Scientist: The target is a cytoplasmic protein from Enterobacteriaceae, possibly just one domain of it. What is the site like?

Colleague: It is a largely hydrophobic surface formed by helices and bordered by loops. The structures and binding effects here are all computational predictions, with no experimental measurement behind them.

Scientist: The target sequence is: MNFYQTDTLSAVVARLRELSHEYRYCENTLAQLCDAGEKALRIHTEDAYNTFMSQCGSTLADINVNL

The starting design, a 93-residue minibinder, is: SSESEEEVVDRVLRIIIMITIQELIIIILIYLQLGDNGDEEDIRRMIRRIRRRYVRKAIRIIRRILRAAEGGGGEEEEEIEEEIEEEEEEDED

Co-folded model of the target and the binder:
Amino acid sequence: MNFYQTDTLSAVVARLRELSHEYRYCENTLAQLCDAGEKALRIHTEDAYNTFMSQCGSTLADINVNL
Amino acid sequence: SSESEEEVVDRVLRIIIMITIQELIIIILIYLQLGDNGDEEDIRRMIRRIRRRYVRKAIRIIRRILRAAEGGGGEEEEEIEEEIEEEEEEDED
């Protein structure tokens, strides 16, 4: 991960945590994404970054099925 | 099964929240994928299109729920959805 990816993902994780408290109906979903983003920041590789983006895509698919 | 007014409002609120989260995740993906290497104007344009699509999606689903709550008939939504999509594309002029 380059420093722009790291900075962007850090901001995304912080925003997801704030939103998990604001949107209680989605708290578990947002917390799981937040945990995945924190994991990607710890591993600090392009593969971990791409895995987080894939998890975001899976979350979108799950939400869409529920609509 | 008829829903109470409170149950309908709660379901509409949950769906609005879920659609808002979908929109947010797509915008996050755009910044994660393109934010470092993309043209800011192109990114801004993509975000505007996504916001319009999610507003239309929310309106369509809310109308479907409200029509079901009124009498259980819901056979008119697809025509409105089609018209909104065409108008959005024309806004690119």

Its first helix makes most of the contacts, and every mutation is on the binder. The first round changes Ile28, which rests against target Val12, to Met. What happens?

Colleague: Predicted affinity is much lower, and the binder has no reliable placement. A long, flexible methionine may fit this spot less well than compact, branched isoleucine.

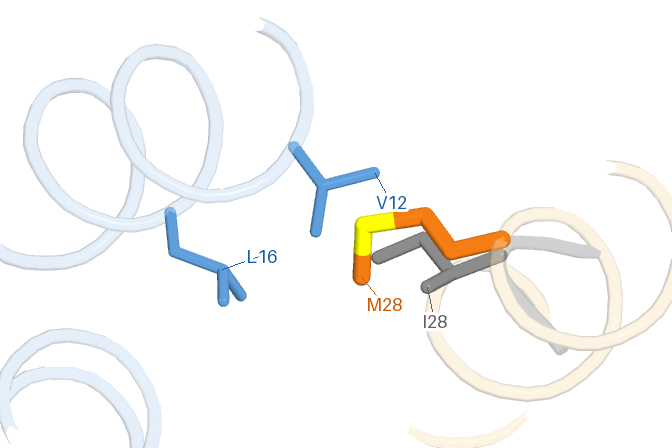
Ile28 to Met, overlaid on the earlier pose near Val12 and Leu16, with the old side chain gray, the new one orange and target residues blue. Each close-up shows one of several predicted models, with close polar atoms joined by dashes; the discussion ignores those that don't recur across predictions.

Scientist: What about Ile21 to Leu, Ile26 to Ala and Asp36 to Gln? On the target, Ile21 touches Tyr23, Cys26, Leu30 and Ile63, Ile26 touches Leu60, and Asp36 hydrogen-bonds to Asn2 and contacts Tyr4.

Colleague: Predicted binding is greatly reduced, with no settled pose. Shape, bulk and charge all change together, so no single mutation can be blamed.

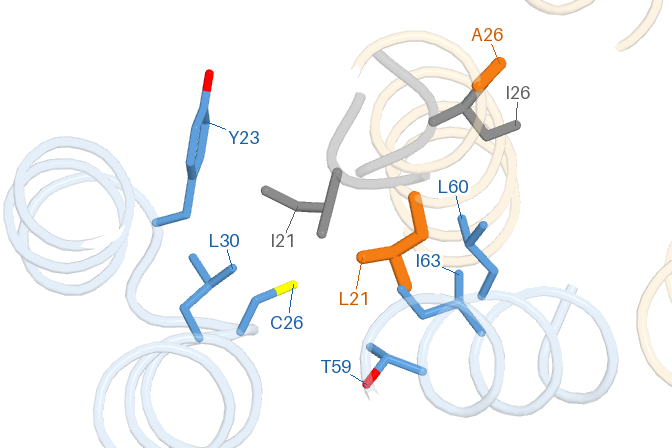
Ile21 to Leu and Ile26 to Ala, overlaid on the earlier pose near target Tyr23, Leu30, Leu60 and Ile63.

Scientist: Thr20 only grazes target Tyr23. How does Thr20 to Phe fare?

Colleague: It gives much lower predicted affinity and an uncertain pose. Aromatic rings can stack, but perhaps there is no room for another here.

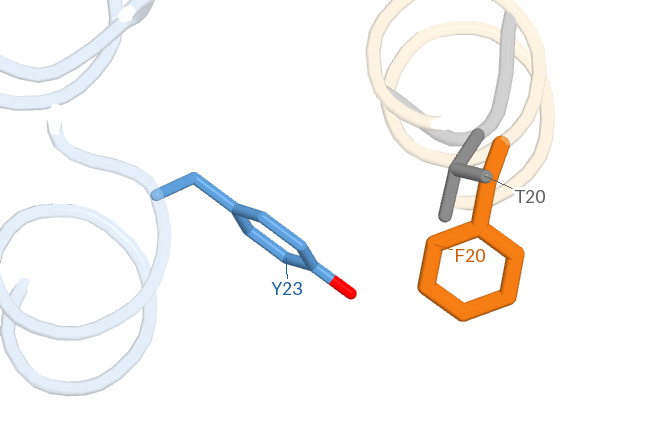
Thr20 to Phe, overlaid on the earlier pose beside target Tyr23.

Scientist: Next come Asp10, Leu24 and Gln33, each to Asn. Asp10 hydrogen-bonds to target Tyr25, Leu24 touches target Leu19, and Gln33 brushes target Met53.

Colleague: Predicted binding is reduced, and the placement is unreliable. Putting a polar amide against target Leu19 could be costly, though that mutation isn't isolated.

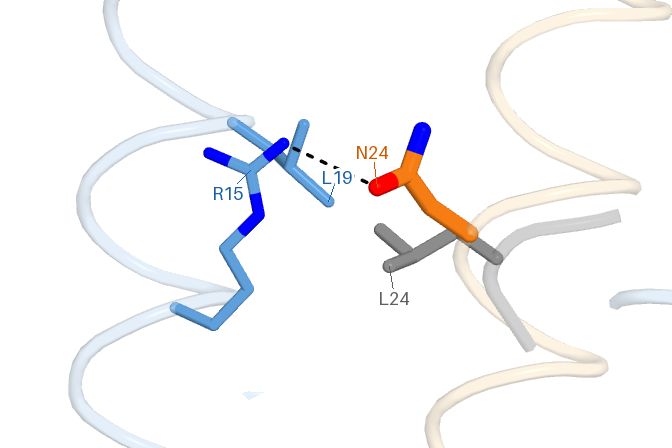
Leu24 to Asn, with target Arg15 and Leu19.

Scientist: And Arg14 to Trp, Met18 to Val and Ile28 to Tyr? They currently meet target Tyr25, Ile63 and Val12, respectively.

Colleague: Predicted affinity is far lower, without a dependable pose. Tyrosine may crowd the space that isoleucine fills, but the other mutations could contribute.

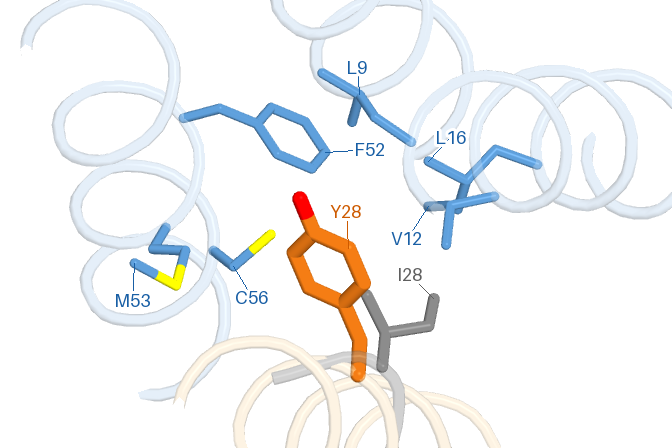
Ile28 to Tyr, overlaid on the earlier pose near target Val12, Leu16 and Phe52.

Scientist: Ile25 sits among target Leu33, Cys56, Thr59 and Leu60. What does Ile25 to Trp do?

Colleague: Predicted binding is sharply reduced, and no clear arrangement emerges. The position is closely surrounded, so the large, rigid indole probably cannot fit.

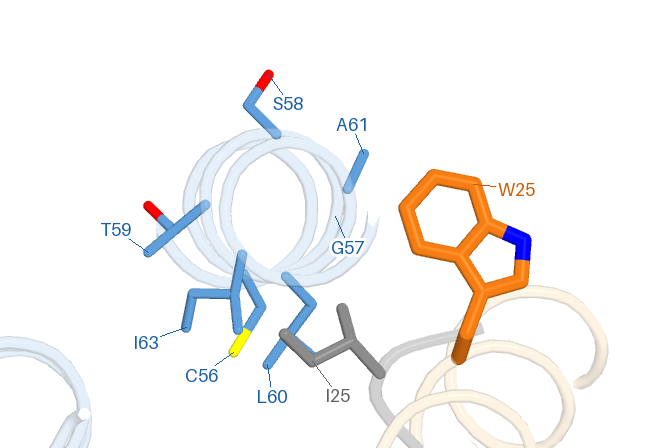
Ile25 to Trp, with target Cys56, Thr59, Leu60 and Ile63.

Scientist: Now take Met18 to Val, Leu32 to Val and Ile61 to Tyr. Met18 touches target Ile63, and Ile61, on the binder's second helix, touches target Leu67. Leu32 contacts target Tyr49, Phe52 and Met53, and its backbone hydrogen-bonds to Tyr49.

Colleague: The combination has lower predicted affinity and a doubtful pose. The shorter valines may fail to reach their hydrophobic partners, though the tyrosine's effect can't be separated out.

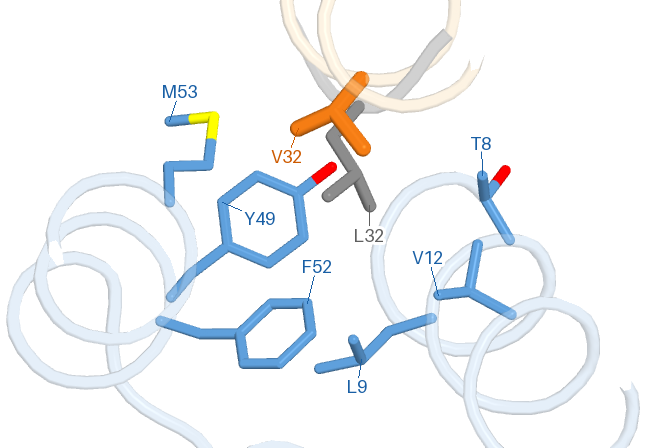
Leu32 to Val, overlaid on the earlier pose near target Tyr49, Phe52 and Met53.

Scientist: Suppose Met18 to Val and Ile28 to Tyr come with Ile19 to Trp. The original residues touch target Ile63, Val12 and Leu67, in that order.

Colleague: Predicted binding is greatly reduced, with no trustworthy placement. This round shares the valine and tyrosine with an earlier large loss, so it says little about the tryptophan.

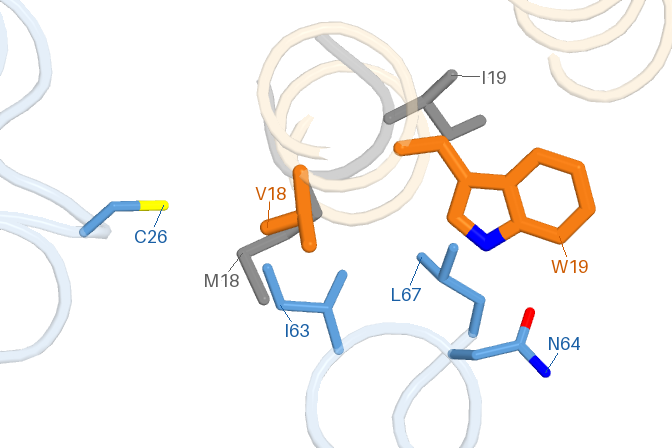
Met18 to Val and Ile19 to Trp, overlaid on the earlier pose near target Ile63, Asn64 and Leu67.

Scientist: In the loop after the binder's first helix, Asp36 hydrogen-bonds to target Asn2 and contacts target Tyr4. What about Asp36 to Glu?

Colleague: Predicted affinity is much higher, and this becomes the parent sequence. Glu36 keeps both contacts, while new hydrogen bonds join binder Gln22 to target Asn64 and the backbone of binder Tyr31 to target Tyr4. The extra methylene may let the carboxylate reach its partner while the helix settles into a better position.

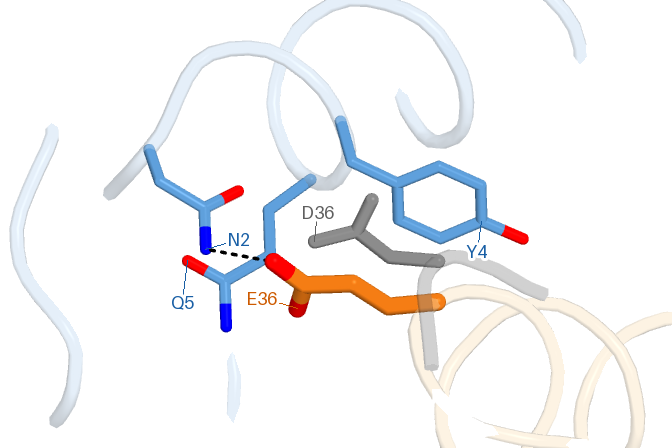
Asp36 to Glu, with target Asn2, Tyr4 and Gln5.

Scientist: On that parent sequence, consider Met18 to Tyr, Leu32 to Ala and Lys57 to Arg. Met18 now touches target Ile63, Asn66 and Leu67. Leu32 nestles among target Thr8, Leu9, Tyr49, Phe52 and Met53, while Lys57 skims target Asn64 and Leu67.

Colleague: Predicted binding is heavily reduced, and the pose becomes uncertain. Alanine would leave much of the Leu32 pocket empty, a plausible cause but not an isolated one.

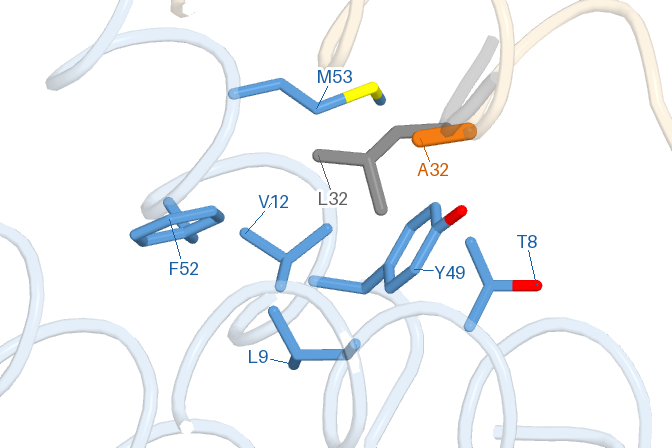
Leu32 to Ala, overlaid on the earlier pose near target Leu9, Tyr49, Phe52 and Met53.

Scientist: What about Ile26 to Ala by itself? Its target partner is Leu60.

Colleague: That gives far lower predicted affinity and no convincing pose. Alanine favors helices, so the likelier cost is lost hydrophobic packing. A residue can matter even when it has few partners.

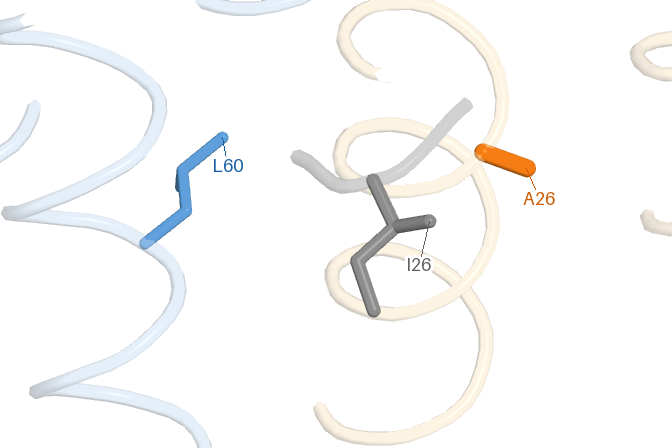
Ile26 to Ala, with target Leu60.

Scientist: Ile19 now makes only slight contact with target Leu67. How does Ile19 to Phe do?

Colleague: Predicted binding is reduced. The ring does lie against Leu67, but binder Ile25, Ile28 and Leu32 lose touch with target Leu33, Leu16 and Leu9, respectively. Extra bulk at the edge seems to shift the helix at the core's expense.

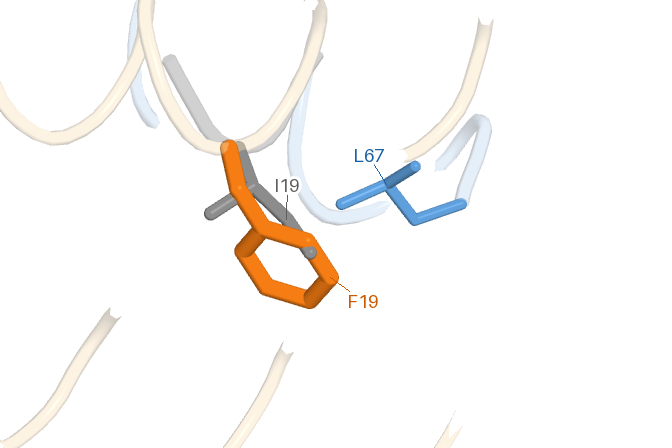
Ile19 to Phe, with target Leu67.

Scientist: The next round combines Leu13 to Ala, Ile26 to Glu and Glu36 to Asp. Leu13 has no consistent target partner, Ile26 meets target Leu60, and Glu36 engages target Asn2 and Tyr4.

Colleague: Predicted affinity is much lower, with the placement unresolved. Returning to aspartate undoes the earlier gain, and a charge beside target Leu60 probably adds to the cost.

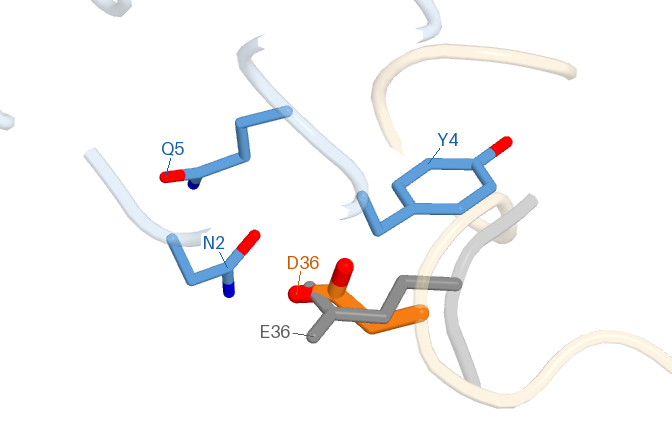
Glu36 to Asp, overlaid on the earlier pose near target Asn2, Tyr4 and Gln5.

Scientist: Ile17 leans on Tyr23 in a target loop. What comes of Ile17 to Leu?

Colleague: Predicted binding is greatly reduced. Yet Leu17 touches target Tyr23, Tyr25 and Cys26, so the contacts don't explain the loss. Touching more of the target need not mean fitting it better.

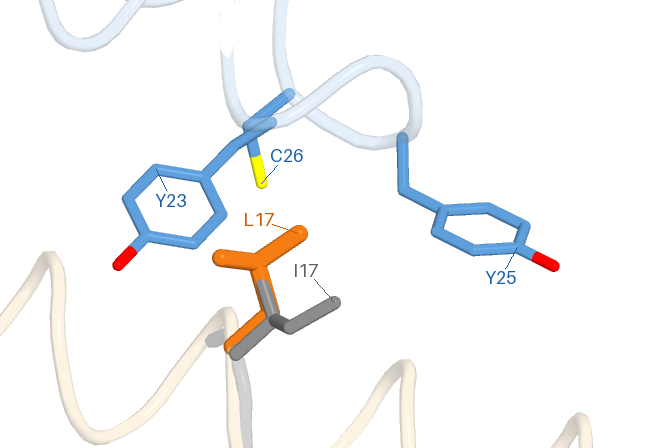
Ile17 to Leu, with target Tyr23, Tyr25 and Cys26.

Scientist: And Thr20 to Val, Tyr31 to Phe and Gly35 to Val? Thr20 brushes target Tyr23, the Tyr31 backbone hydrogen-bonds to target Tyr4, and Gly35 just reaches that same tyrosine.

Colleague: Together they give far lower predicted affinity and no secure pose. Phenylalanine keeps the backbone atoms needed for that bond. Valine might crowd the helix end where glycine sat, but the cause remains open.

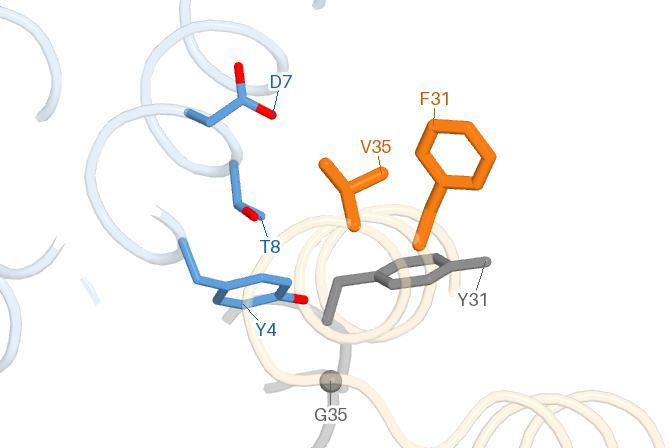
Tyr31 to Phe and Gly35 to Val, overlaid on the earlier pose near target Tyr4, Asp7 and Thr8.

Scientist: Back at Ile17, against target Tyr23, what does Ile17 to Ser do?

Colleague: Predicted binding is improved, making this the parent sequence. Ser17 touches target Tyr25, and binder Asp10 gains a salt bridge with target Arg24 and packing against Tyr25, although binder Ile21 loses target Tyr23. A small side chain may let this loop approach more closely than isoleucine or leucine allows.

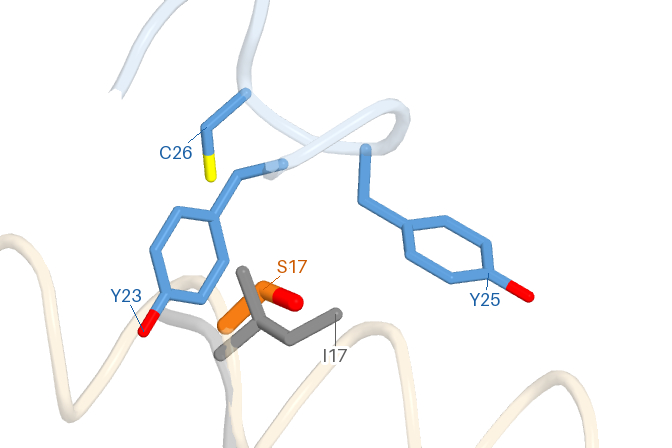
Ile17 to Ser, with target Tyr23, Tyr25 and Cys26.

Scientist: Met18 lies against target Ile63, Asn66 and Leu67. What about Met18 to Lys?

Colleague: Predicted affinity is far lower. Lys18 touches target Ile63 and Val65, and binder Ile19, Ile61 and Arg64 gain contacts at that end of the target. However, binder Gln22 loses its hydrogen bond to target Asn64, and binder Ile28 loses target Leu16. The charge probably suits this largely hydrophobic patch poorly.

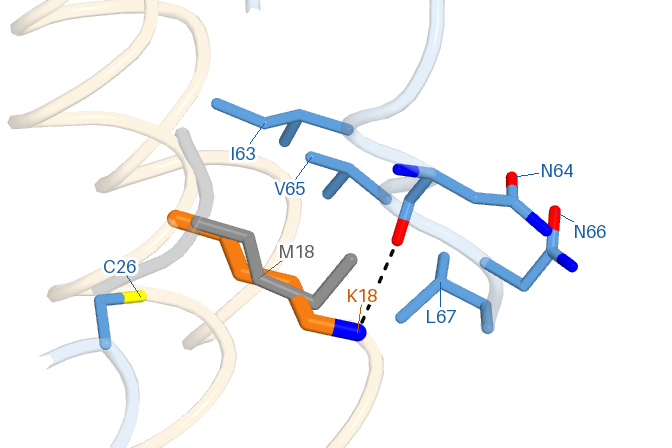
Met18 to Lys, with target Ile63, Val65, Asn66 and Leu67.

Scientist: Now take Ile15 to Val, Gln22 to Met and Ile25 to Leu. Ile15 grazes target Leu67. Gln22 touches target Leu60 and Ile63 and hydrogen-bonds to Asn64. Ile25 sits among target Leu33, Cys56, Thr59 and Leu60.

Colleague: Predicted affinity is higher, and all three enter the parent sequence. Val15 has no lasting contact, Leu25 keeps the same partners, and Met22 lies against target Ile63, Asn64 and Leu67. Binder Ser17 also picks up target Tyr23. Methionine's packing may outweigh the lost hydrogen bond, but the gain can only be credited to the group.

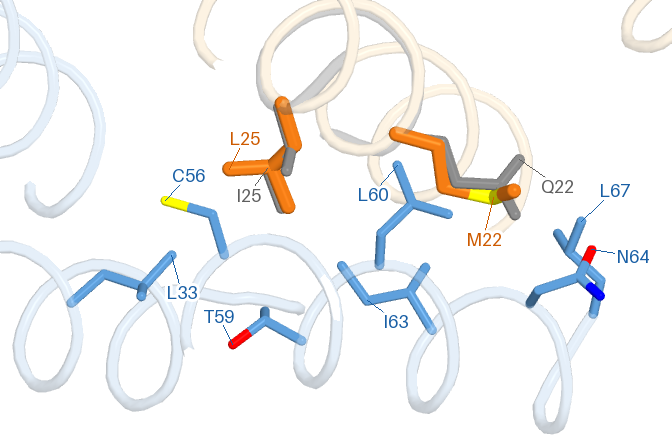
Ile25 to Leu and Gln22 to Met, with target Leu33, Cys56, Leu60, Ile63, Asn64 and Leu67.

Scientist: What about Met18 to Lys, Ile21 to Leu and Leu24 to Glu? On the target, Met18 touches Ile63, Asn66 and Leu67, Ile21 touches Tyr23, Cys26, Leu30 and Ile63, and Leu24 touches Leu19.

Colleague: Predicted binding is reduced. Lys18 contacts target Tyr25, Ile63 and Leu67, hydrogen-bonding through its backbone to Tyr25 and also to the Asn66 backbone. Leu21 keeps its partners, and Glu24 adds a salt bridge with target Arg15. Binder Leu32 gains target Val12, but binder Ser17 and Leu25 lose target Tyr23 and Leu33. The new polar bonds may not repay the cost of putting charges against hydrophobic surface.

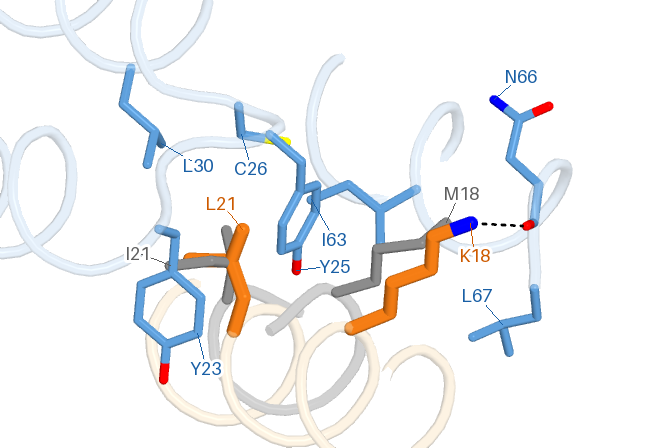
Ile21 to Leu and Met18 to Lys, with target Tyr23, Tyr25, Leu30, Ile63, Asn66 and Leu67.

Scientist: Which design is best overall?

Colleague: The one carrying Val15, Ser17, Met22, Leu25 and Glu36. Its predicted affinity is much higher than the starting design's, and its modelled interface is confident. Its sequence is: SSESEEEVVDRVLRVISMITIMELLIIILIYLQLGENGDEEDIRRMIRRIRRRYVRKAIRIIRRILRAAEGGGGEEEEEIEEEIEEEEEEDED

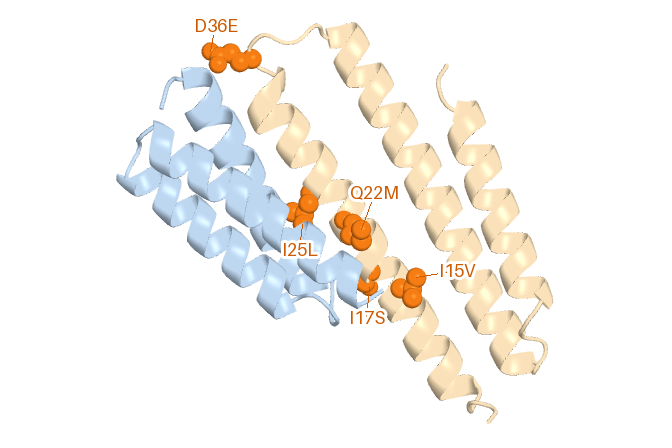
The final complex, with the target pale blue, the binder pale orange and side chains that differ from the start as orange spheres.

Scientist: So what does this target want from a binder?

Colleague: The predictions favor a helix with a closely fitted, nonaromatic hydrophobic face. Binder Ile21, Leu25, Ile26, Ile28, Leu29 and Leu32 form its core, with Leu24 covering target Leu19 and the methionines at 18 and 22 meeting target Ile63 and Leu67. At the edges they favor glutamate at 36 for target Asn2 and Tyr4, and a small serine at 17 beside the target loop where binder Asp10 pairs with Arg24.

They disfavor aromatic bulk at binder positions 19, 20 and 25, leucine at 17, lysine at 18, alanine at 26 and methionine at 28. Shortening Leu32 or making Leu24 polar also looks unfavorable, though that evidence comes only from combined mutations.